Scientist: How does a small helical protein hold a surface that mixes exposed aromatic rings with charged side chains? It has to cover the rings without stranding the charges. That is the problem at this site on a transmembrane protein from Armatimonadota, where the sequence may represent just one domain.

The target is: MGFRCVLKGRGGIVKSDSLERRRVNGWMVYSLVTTTLFLAGVLVQNVLTQPGRQEGIAASERVLRLAGQRDFEGIAASSAPAVVEFMQQRDEKWGKVVKYSFEDSLVQIGGSPAQVWWRVWRERKNVRETFYCINDRVVQAFVSWPEAEQK

The starting 66-residue minibinder is: MEEFFIRFNKLTLDLHDLFDEYKETGEGKEEVREAIEEVIELAEESGDEVLVYHAREALEEFLKSQ

Structure prediction before any mutation:
């Protein structure tokens, strides 16, 4: 059994020969290394973006909760003025927020606002609403486009 | 206050009205399509790739519902 490593020639040359032999097994090593680095990068990005994602979810949920109470002063205390105006417009048009459900969020490394998507049921309309958050503040809000079916 | 988001919110509100009218009457399909395309054009001007992706998704869903 000990001499059955026939697939591995024992070259006597140490360093430069590894370049010449790369074609057979170097392709496998290169692929494994690049895959490992990609997966590590994905994991690091996920860890670095998690706190901002949770903070944006909390900030936007707070706005939705206050909108359901029609507490626009409370929304103004933690949001940009445009957000208050937007929530007032929707309240007048479609009624107060009755319930909401988290759909998705996106945070990028580099300080872009967190983007948070909610399904929002108002008294007269069911829409998807989007919030842009910086830290614990909602800085923009808008409604997503109409859908073929309302849930 | 960012003027882009004010314009974008206005267009989106108008799109909801056009879509609701189309659903109620069966008329105005071209107006809805044109409004979605206007939203896409505005999103493209912003350079916000996430907005563009979602706007194009909306058009795709509308076309599938025909």
């Amino acid at each position: 059994m000990g001499f059955r490593c026939v697939l591995k020639g024992r070259g006597g040359i140490v360093k430069s020969d590894s370049l010449e032999r790369r074609r057979v097994n170097g392709w496998m090593v290169y692929s494994l290394v690049t895959t490992t680095l990609f997966l590590a990068g994905v994991l690091v990005q996920n860890v670095l973006t998690q706190p901002g994602r949770q903070e944006g979810i909390a900030a936007s949920e707070r706005v939705l909760r206050l909108a359901g109470q029609r507490d626009f002063e409370g929304i103004a205390a933690s949001s940009a003025p445009a957000v208050v105006e937007f929530m007032q417009q929707r309240d007048e048009k479609w009624g107060k927020v009755v319930k909401y459900s988290f759909e998705d969020s996106l945070v990028q490394i580099g300080g872009s606002p967190a983007q948070v998507w909610w399904r929002v049921w108002r008294e007269r309309k069911n829409v998807r609403e989007t919030f842009y958050c910086i830290n614990d503040r909602v800085v923009q809000a808008f409604v997503s486009w109409p859908e073929a079916e309302q849930k | 206050m960012e003027e882009f988001f004010i314009r974008f919110n206005k267009l989106t509100l108008d799109l909801h009205d056009l879509f609701d009218e189309y659903k109620e009457t069966g008329e105005g399909k071209e107006e809805v399509r044109e409004a979605i395309e206007e939203v896409i054009e505005l999103a493209e001007e912003s350079g916000d790739e996430v907005l563009v992706y979602h706007a194009r998704e909306a058009l795709e869903e509308f076309l599938k519902s025909q």

Colleague: Every structure and every effect on binding here comes from computation, not experiment. The binder's first helix lies across the target's helical Phe86, Lys93 and Trp94 and its strand residues Phe142 and Val143. The binder's third helix meets target Trp145, in a loop. Each design is compared with the baseline, the best so far, which is initially the starting sequence.

Scientist: Do F5S, D17Q and K23L together give better affinity than the baseline has?

Colleague: No, poorer predicted affinity, with no reliable pose. In the baseline, binder Phe5 packs on target Tyr132, Gln140 and Phe142, Asp17 forms a salt bridge with target Lys93, and Lys23 only grazes target Ala148. Losing the ring or the negative charge could matter, but the effects cannot be separated.

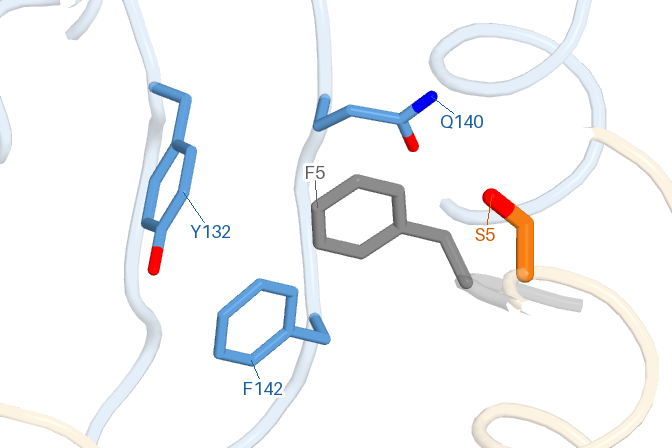
F5S overlaid on the baseline pose near target Tyr132, Gln140 and Phe142, with the old side chain gray, the new one orange and target residues blue. These views use one predicted model apiece and draw its polar contacts as dashes; a bond that most other predictions lack is treated as absent in the text.

Scientist: Suppose I say H16I with L51I would impair recognition. True?

Colleague: True, predicted recognition is impaired, and the binder's placement is uncertain. Binder His16 packs on target Trp94, Lys125, Val143 and Pro146 and hydrogen-bonds to the Ser144 backbone, a bond an isoleucine side chain cannot make. Binder Leu51 hardly reaches the target. Either change could be responsible.

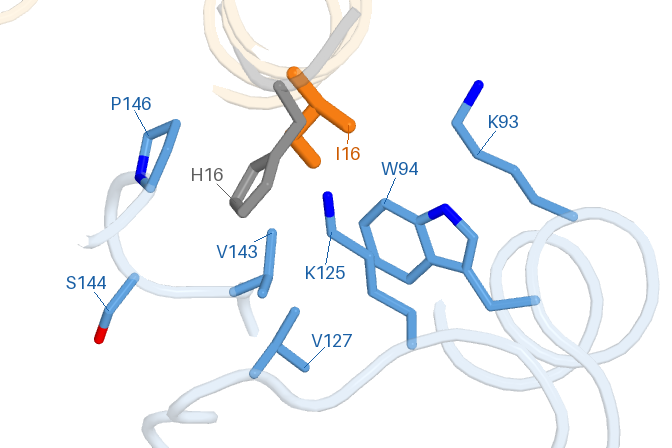
H16I overlaid on the baseline pose near target Trp94, Val143, Ser144 and Pro146.

Scientist: Does F5S with V50L weaken or strengthen the grip?

Colleague: Neither, the modelled grip is essentially unchanged. Binder Ser5 gives up the ring's packing but touches target Phe86 and hydrogen-bonds to Gln140. Position 50 moves from target Gln115 to Trp117, and binder His54 gains a backbone hydrogen bond to target Trp145. The gains may offset the loss, and the baseline stays.

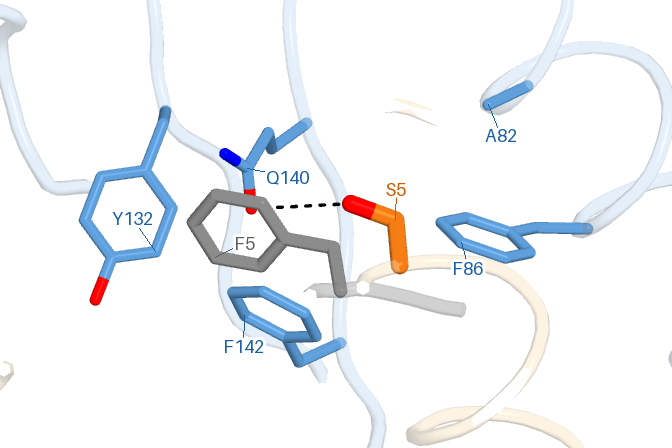
F5S with target Phe86, Tyr132, Gln140 and Phe142.

Scientist: Up, down or flat: how does F5I alone affect binding?

Colleague: Down, by prediction, and no clear pose emerges. Isoleucine keeps binder position 5 hydrophobic, but it may offer neither phenylalanine's flat face for target Tyr132 and Phe142 nor serine's hydrogen bond.

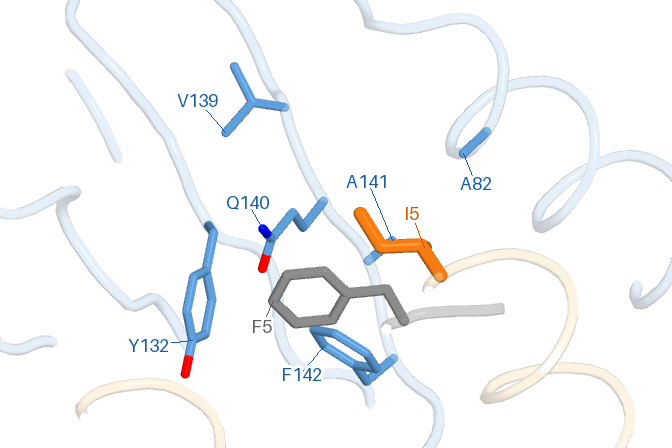
F5I with target Tyr132, Gln140 and Phe142.

Scientist: How does F5S with H16I stack up against the baseline?

Colleague: Behind it in predicted binding, without a dependable arrangement. The binder loses both its ring against target Phe142 and its histidine's bond to target Ser144, which may loosen the first helix in separate places.

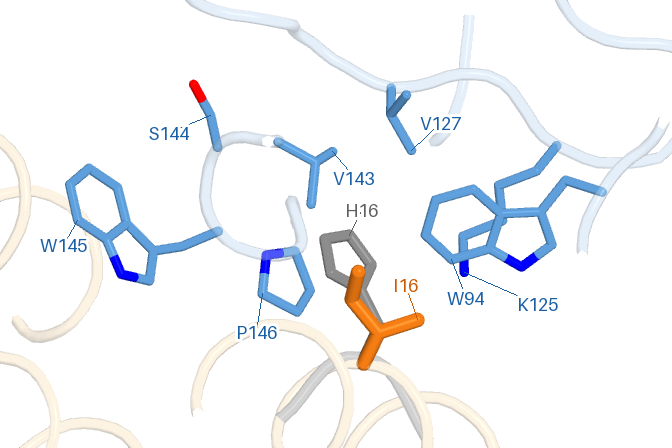
H16I overlaid on the baseline pose near target Trp94, Val143 and Ser144.

Scientist: Which direction does binding move with D17M?

Colleague: Downward in the prediction, with the pose unresolved. Methionine cannot replace binder Asp17's salt bridge with target Lys93. As this is a lone substitution, it suggests that the charge pairing matters.

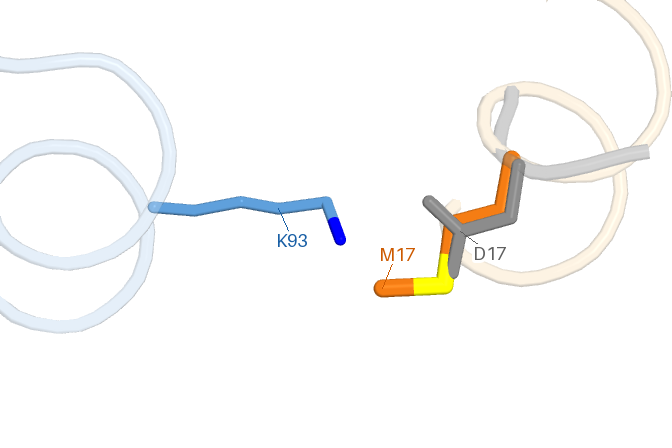
D17M overlaid on the baseline pose beside target Lys93.

Scientist: Do F8L and L13Y give better affinity?

Colleague: No, poorer computed affinity, and no trustworthy complex. Binder Phe8 packs on target Phe142 and Trp145, and Leu13 on target Lys93 and Trp94. Leucine might underfill the first spot, or tyrosine crowd the second.

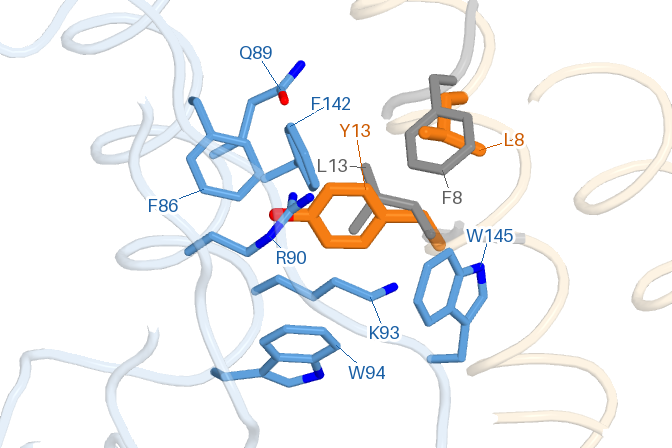
L13Y and F8L overlaid on the baseline pose near target Lys93, Trp94, Phe142 and Trp145.

Scientist: T12M, H16I and V50L together would impair recognition. True?

Colleague: Not true; predicted recognition stays about steady. Binder Met12 keeps threonine's contact with target Val143, and Leu50 stays on target Gln115. Ile16 retains target Trp94, Val143 and Pro146 but loses Lys125 and the Ser144 bond, so that bond is dispensable in this setting. Target Trp145 loses binder Phe8, Val39 and His54 and gains Glu61. The baseline is unchanged.

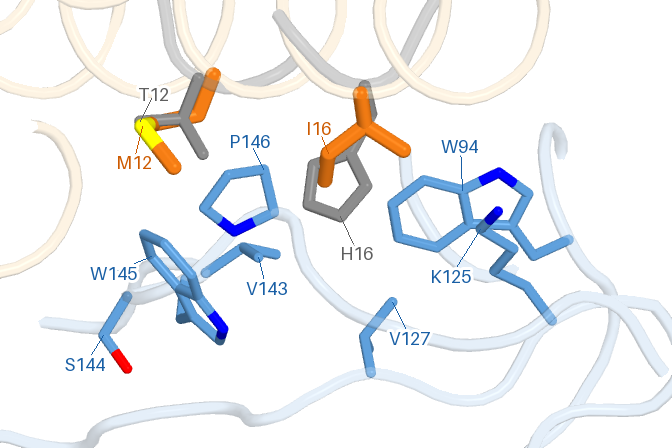
H16I and T12M with target Trp94, Val143, Ser144 and Pro146.

Scientist: Do T12M, H16I and F19V weaken or strengthen the grip?

Colleague: They strengthen the predicted grip, and all three enter the new baseline. The pose shifts. Binder Val19 packs on target Trp145, whereas phenylalanine lay along Pro146, Glu147 and Ala148. Ile16 sits on target Trp94, Val143 and Trp145, while Met12 only brushes Val143. Binder Val50 now reaches target Tyr132 and Phe142, and His54 hydrogen-bonds to Tyr132, though binder Phe8 and Val39 leave Trp145. A smaller residue at 19 may permit this reseating, but F19V is not tested alone.

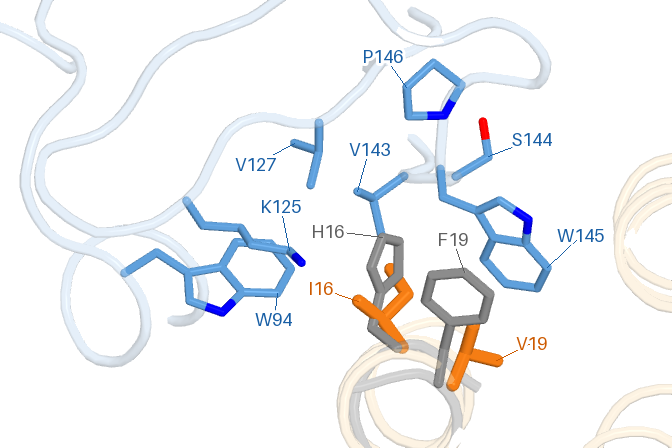
H16I and F19V with target Trp94, Val143, Trp145 and Pro146.

Scientist: Up, down or flat for L15M, E57D and A58I?

Colleague: Down, as computed, with no settled pose. Binder Leu15 and Ala58 both pack on target Trp145, while Glu57 has no steady partner. Reshaping the surface around that ring may spoil the fit, and aspartate is also less favorable in a helix.

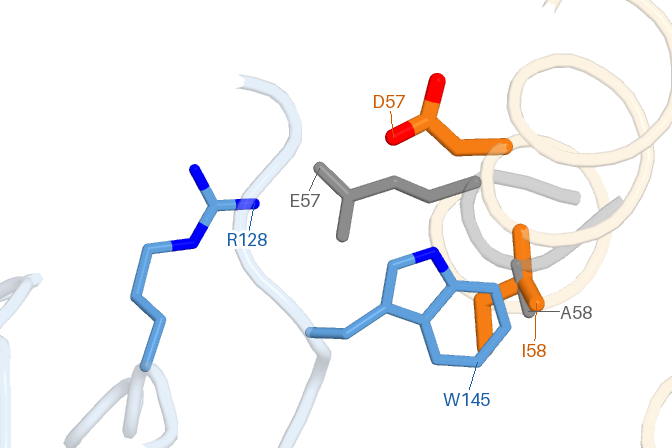
E57D and A58I overlaid on the baseline pose near target Arg128 and Trp145.

Scientist: How does F5S with V50L stack up against this baseline?

Colleague: Far behind it in the prediction, and the binder cannot be placed reliably. Here binder Phe5 packs on target Gln140, and Val50 on target Tyr132 and Phe142. The same pair was neutral earlier, so its effect depends on the rest of the binder.

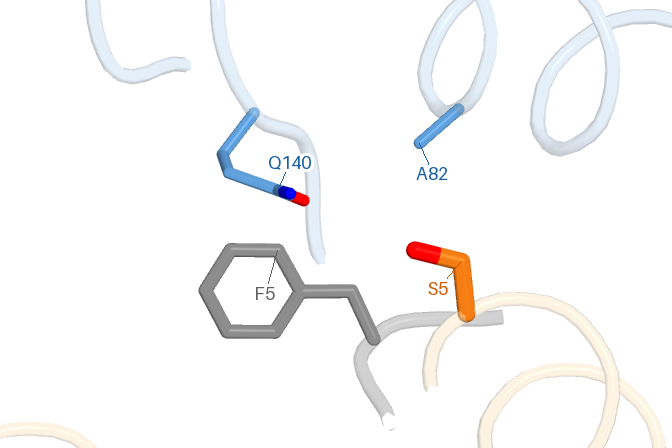
F5S overlaid on the baseline pose near target Ala82 and Gln140.

Scientist: Which way does binding move with F5S and L63E?

Colleague: Sharply downward, by prediction, leaving the pose in doubt. Binder Leu63 has no steady target contact, so any effect of glutamate there is probably indirect. Phe5's packing on target Gln140 is the evident loss.

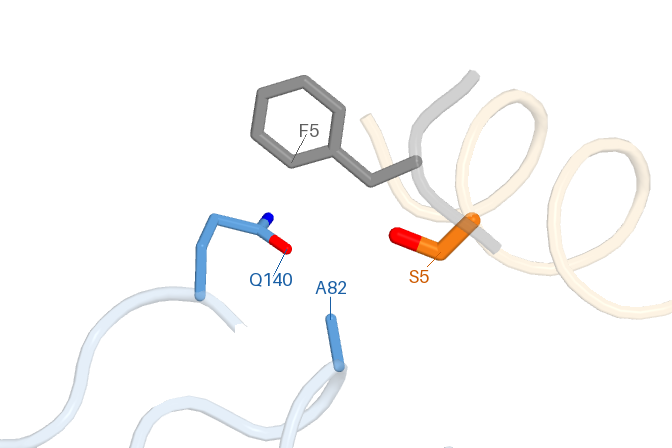
F5S overlaid on the baseline pose beside target Ala82 and Gln140.

Scientist: Does F5S alone give better affinity?

Colleague: No, far poorer predicted affinity, again without a credible pose. Removing this ring is enough to cause a large drop, so the previous two results need no other explanation. This baseline seems to rely on Phe5, despite its modest contact with target Gln140.

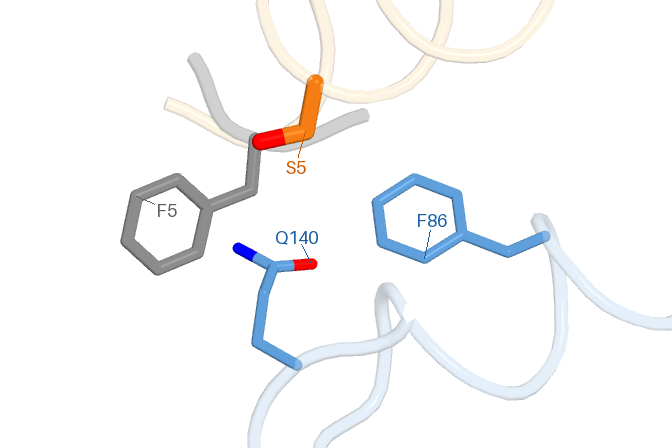
F5S with target Phe86 and Gln140.

Scientist: F5L, K10H and E61L would impair recognition. True?

Colleague: True, modelled recognition is greatly impaired and the arrangement is unclear. The binder again loses Phe5, while Lys10 only skims target Glu85 and Gln89. Glu61 packs on target Trp145 near the like-charged Glu147. Leucine would remove that repulsion, but any benefit is hidden in this combination.

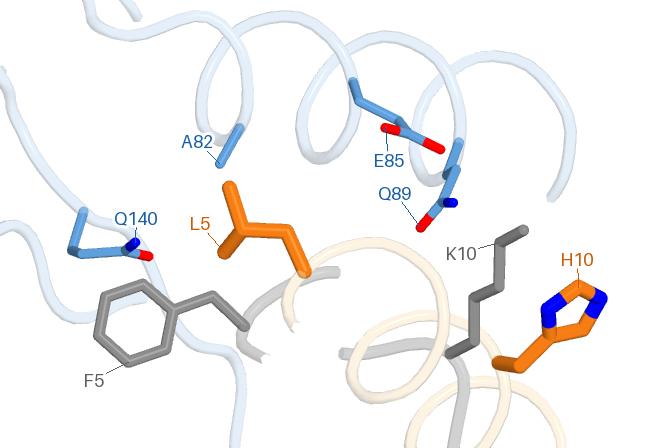
F5L and K10H overlaid on the baseline pose near target Glu85, Gln89 and Gln140.

Scientist: Do V50L and L51I weaken or strengthen the grip?

Colleague: They strengthen the predicted grip greatly, and both join the baseline. The partners stay the same: binder position 50 packs on target Tyr132 and Phe142, and position 51 on Phe142. Binder Leu13 gains target Gln89, while His54 loses some packing on Tyr132. The new aliphatic shapes may fit the rings more closely, but the contacts do not explain so large a gain or divide the credit.

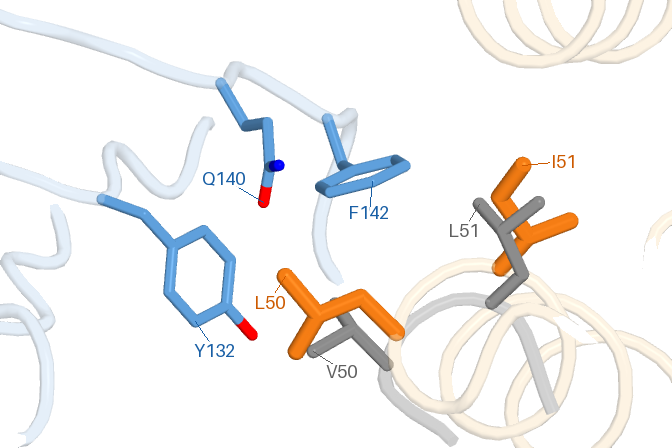
V50L and L51I with target Tyr132, Gln140 and Phe142.

Scientist: Up, down or flat for D17E with H54M?

Colleague: Far down in computed binding, with no convincing pose. Binder Asp17 now forms salt bridges with target Lys93 and Lys125 and hydrogen-bonds to Trp94. Glutamate keeps the charge but may overreach. Binder His54 packs on target Phe142 and hydrogen-bonds to Tyr132, a bond methionine is poorly suited to replace. Either could account for the drop.

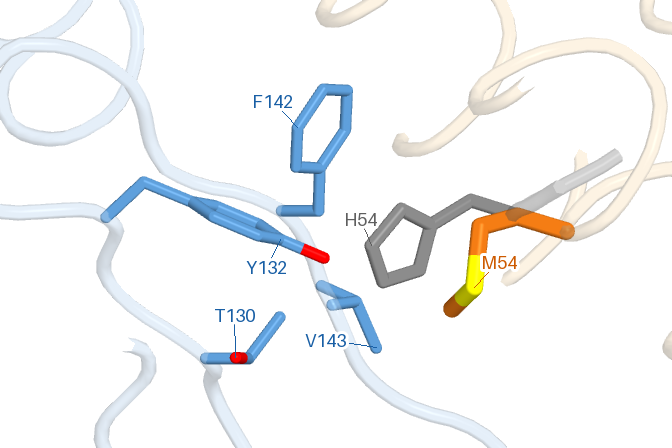
H54M overlaid on the baseline pose near target Tyr132 and Phe142.

Scientist: How does A58W stack up?

Colleague: Far behind the baseline in predicted binding. Binder Ala58 scarcely meets target Trp145, whereas tryptophan packs along Val143 to Pro146 and hydrogen-bonds to the Val143 backbone. But the pose shifts, and binder Glu2 and Ile6 lose target Ala82. The bulky ring appears to gain local contact by levering the first helix's start away.

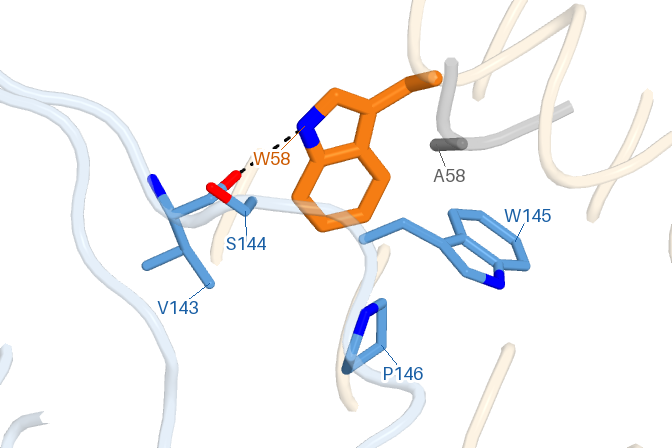
A58W with target Val143, Ser144, Trp145 and Pro146.

Scientist: Which direction does binding move with F5S on the present baseline?

Colleague: Upward in the prediction, so it is kept. Binder Phe5 packed on target Gln140 and Phe142; Ser5 touches Phe86 and hydrogen-bonds to Gln140. Binder Asn9 trades backbone-mediated bonds with target Arg90 and Ala141 for new hydrogen bonds to Gln89 and Arg90, and Glu2 leaves target Pro81. This same substitution was very costly before Leu50 and Ile51 arrived together. Perhaps they secure the aromatic patch well enough to free position 5 for a polar role.

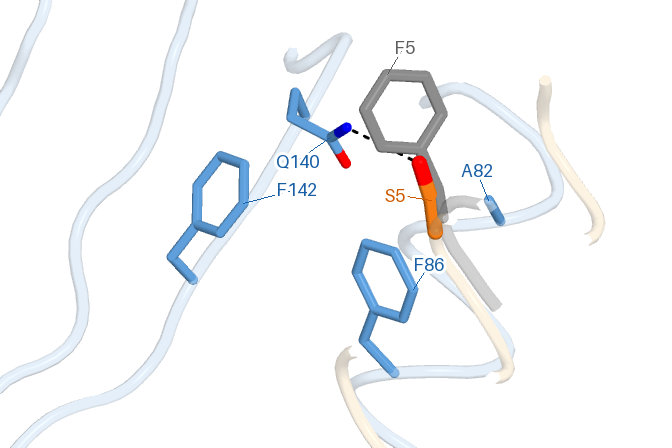
F5S with target Ala82, Phe86, Gln140 and Phe142.

Scientist: Which design is best overall?

Colleague: That last one, carrying F5S, T12M, H16I, F19V, V50L and L51I. Its predicted binding is far better than the start's, and its interface is modelled with confidence.

Its sequence is: MEEFSIRFNKLMLDLIDLVDEYKETGEGKEEVREAIEEVIELAEESGDELIVYHAREALEEFLKSQ

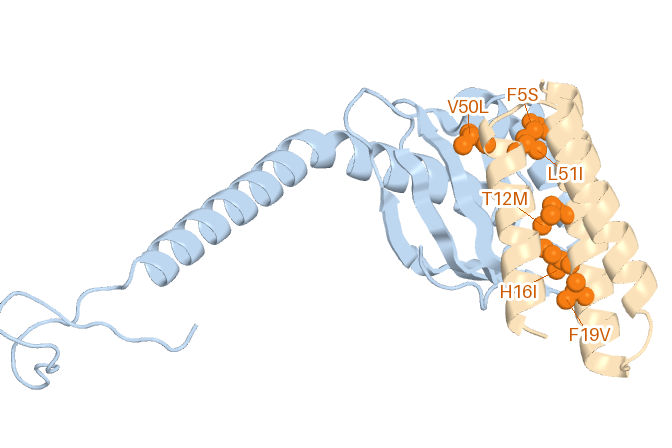
The whole final complex, with the target pale blue, the binder pale orange and side chains that differ from the start as orange spheres.

Scientist: So what does this target want from a binder?

Colleague: The predictions favor hydrophobic cover for its rings, mostly from compact side chains. Binder Leu50, Ile51 and Phe8 cover the target's Tyr132 and Phe142 patch, with His54 adding a hydrogen bond to Tyr132. Binder Leu13 and Ile16 meet target Trp94, while Leu15, Ile16, Val19 and a small Ala58 surround target Trp145.

They also favor acids opposite the target's lysines: binder Asp17 between Lys93 and Lys125, flanked by Asp14 and Asp20. Binder Asn9 supplies hydrogen bonds to target Gln89 and Arg90. At binder position 5, serine is preferred only with Leu50 and Ile51 in place; without that pair, phenylalanine is safer. The predictions argue against removing the charge at 17, putting bulk at 58, using an aliphatic stand-in for Phe5, or assuming that a substitution keeps its effect once its neighbors change.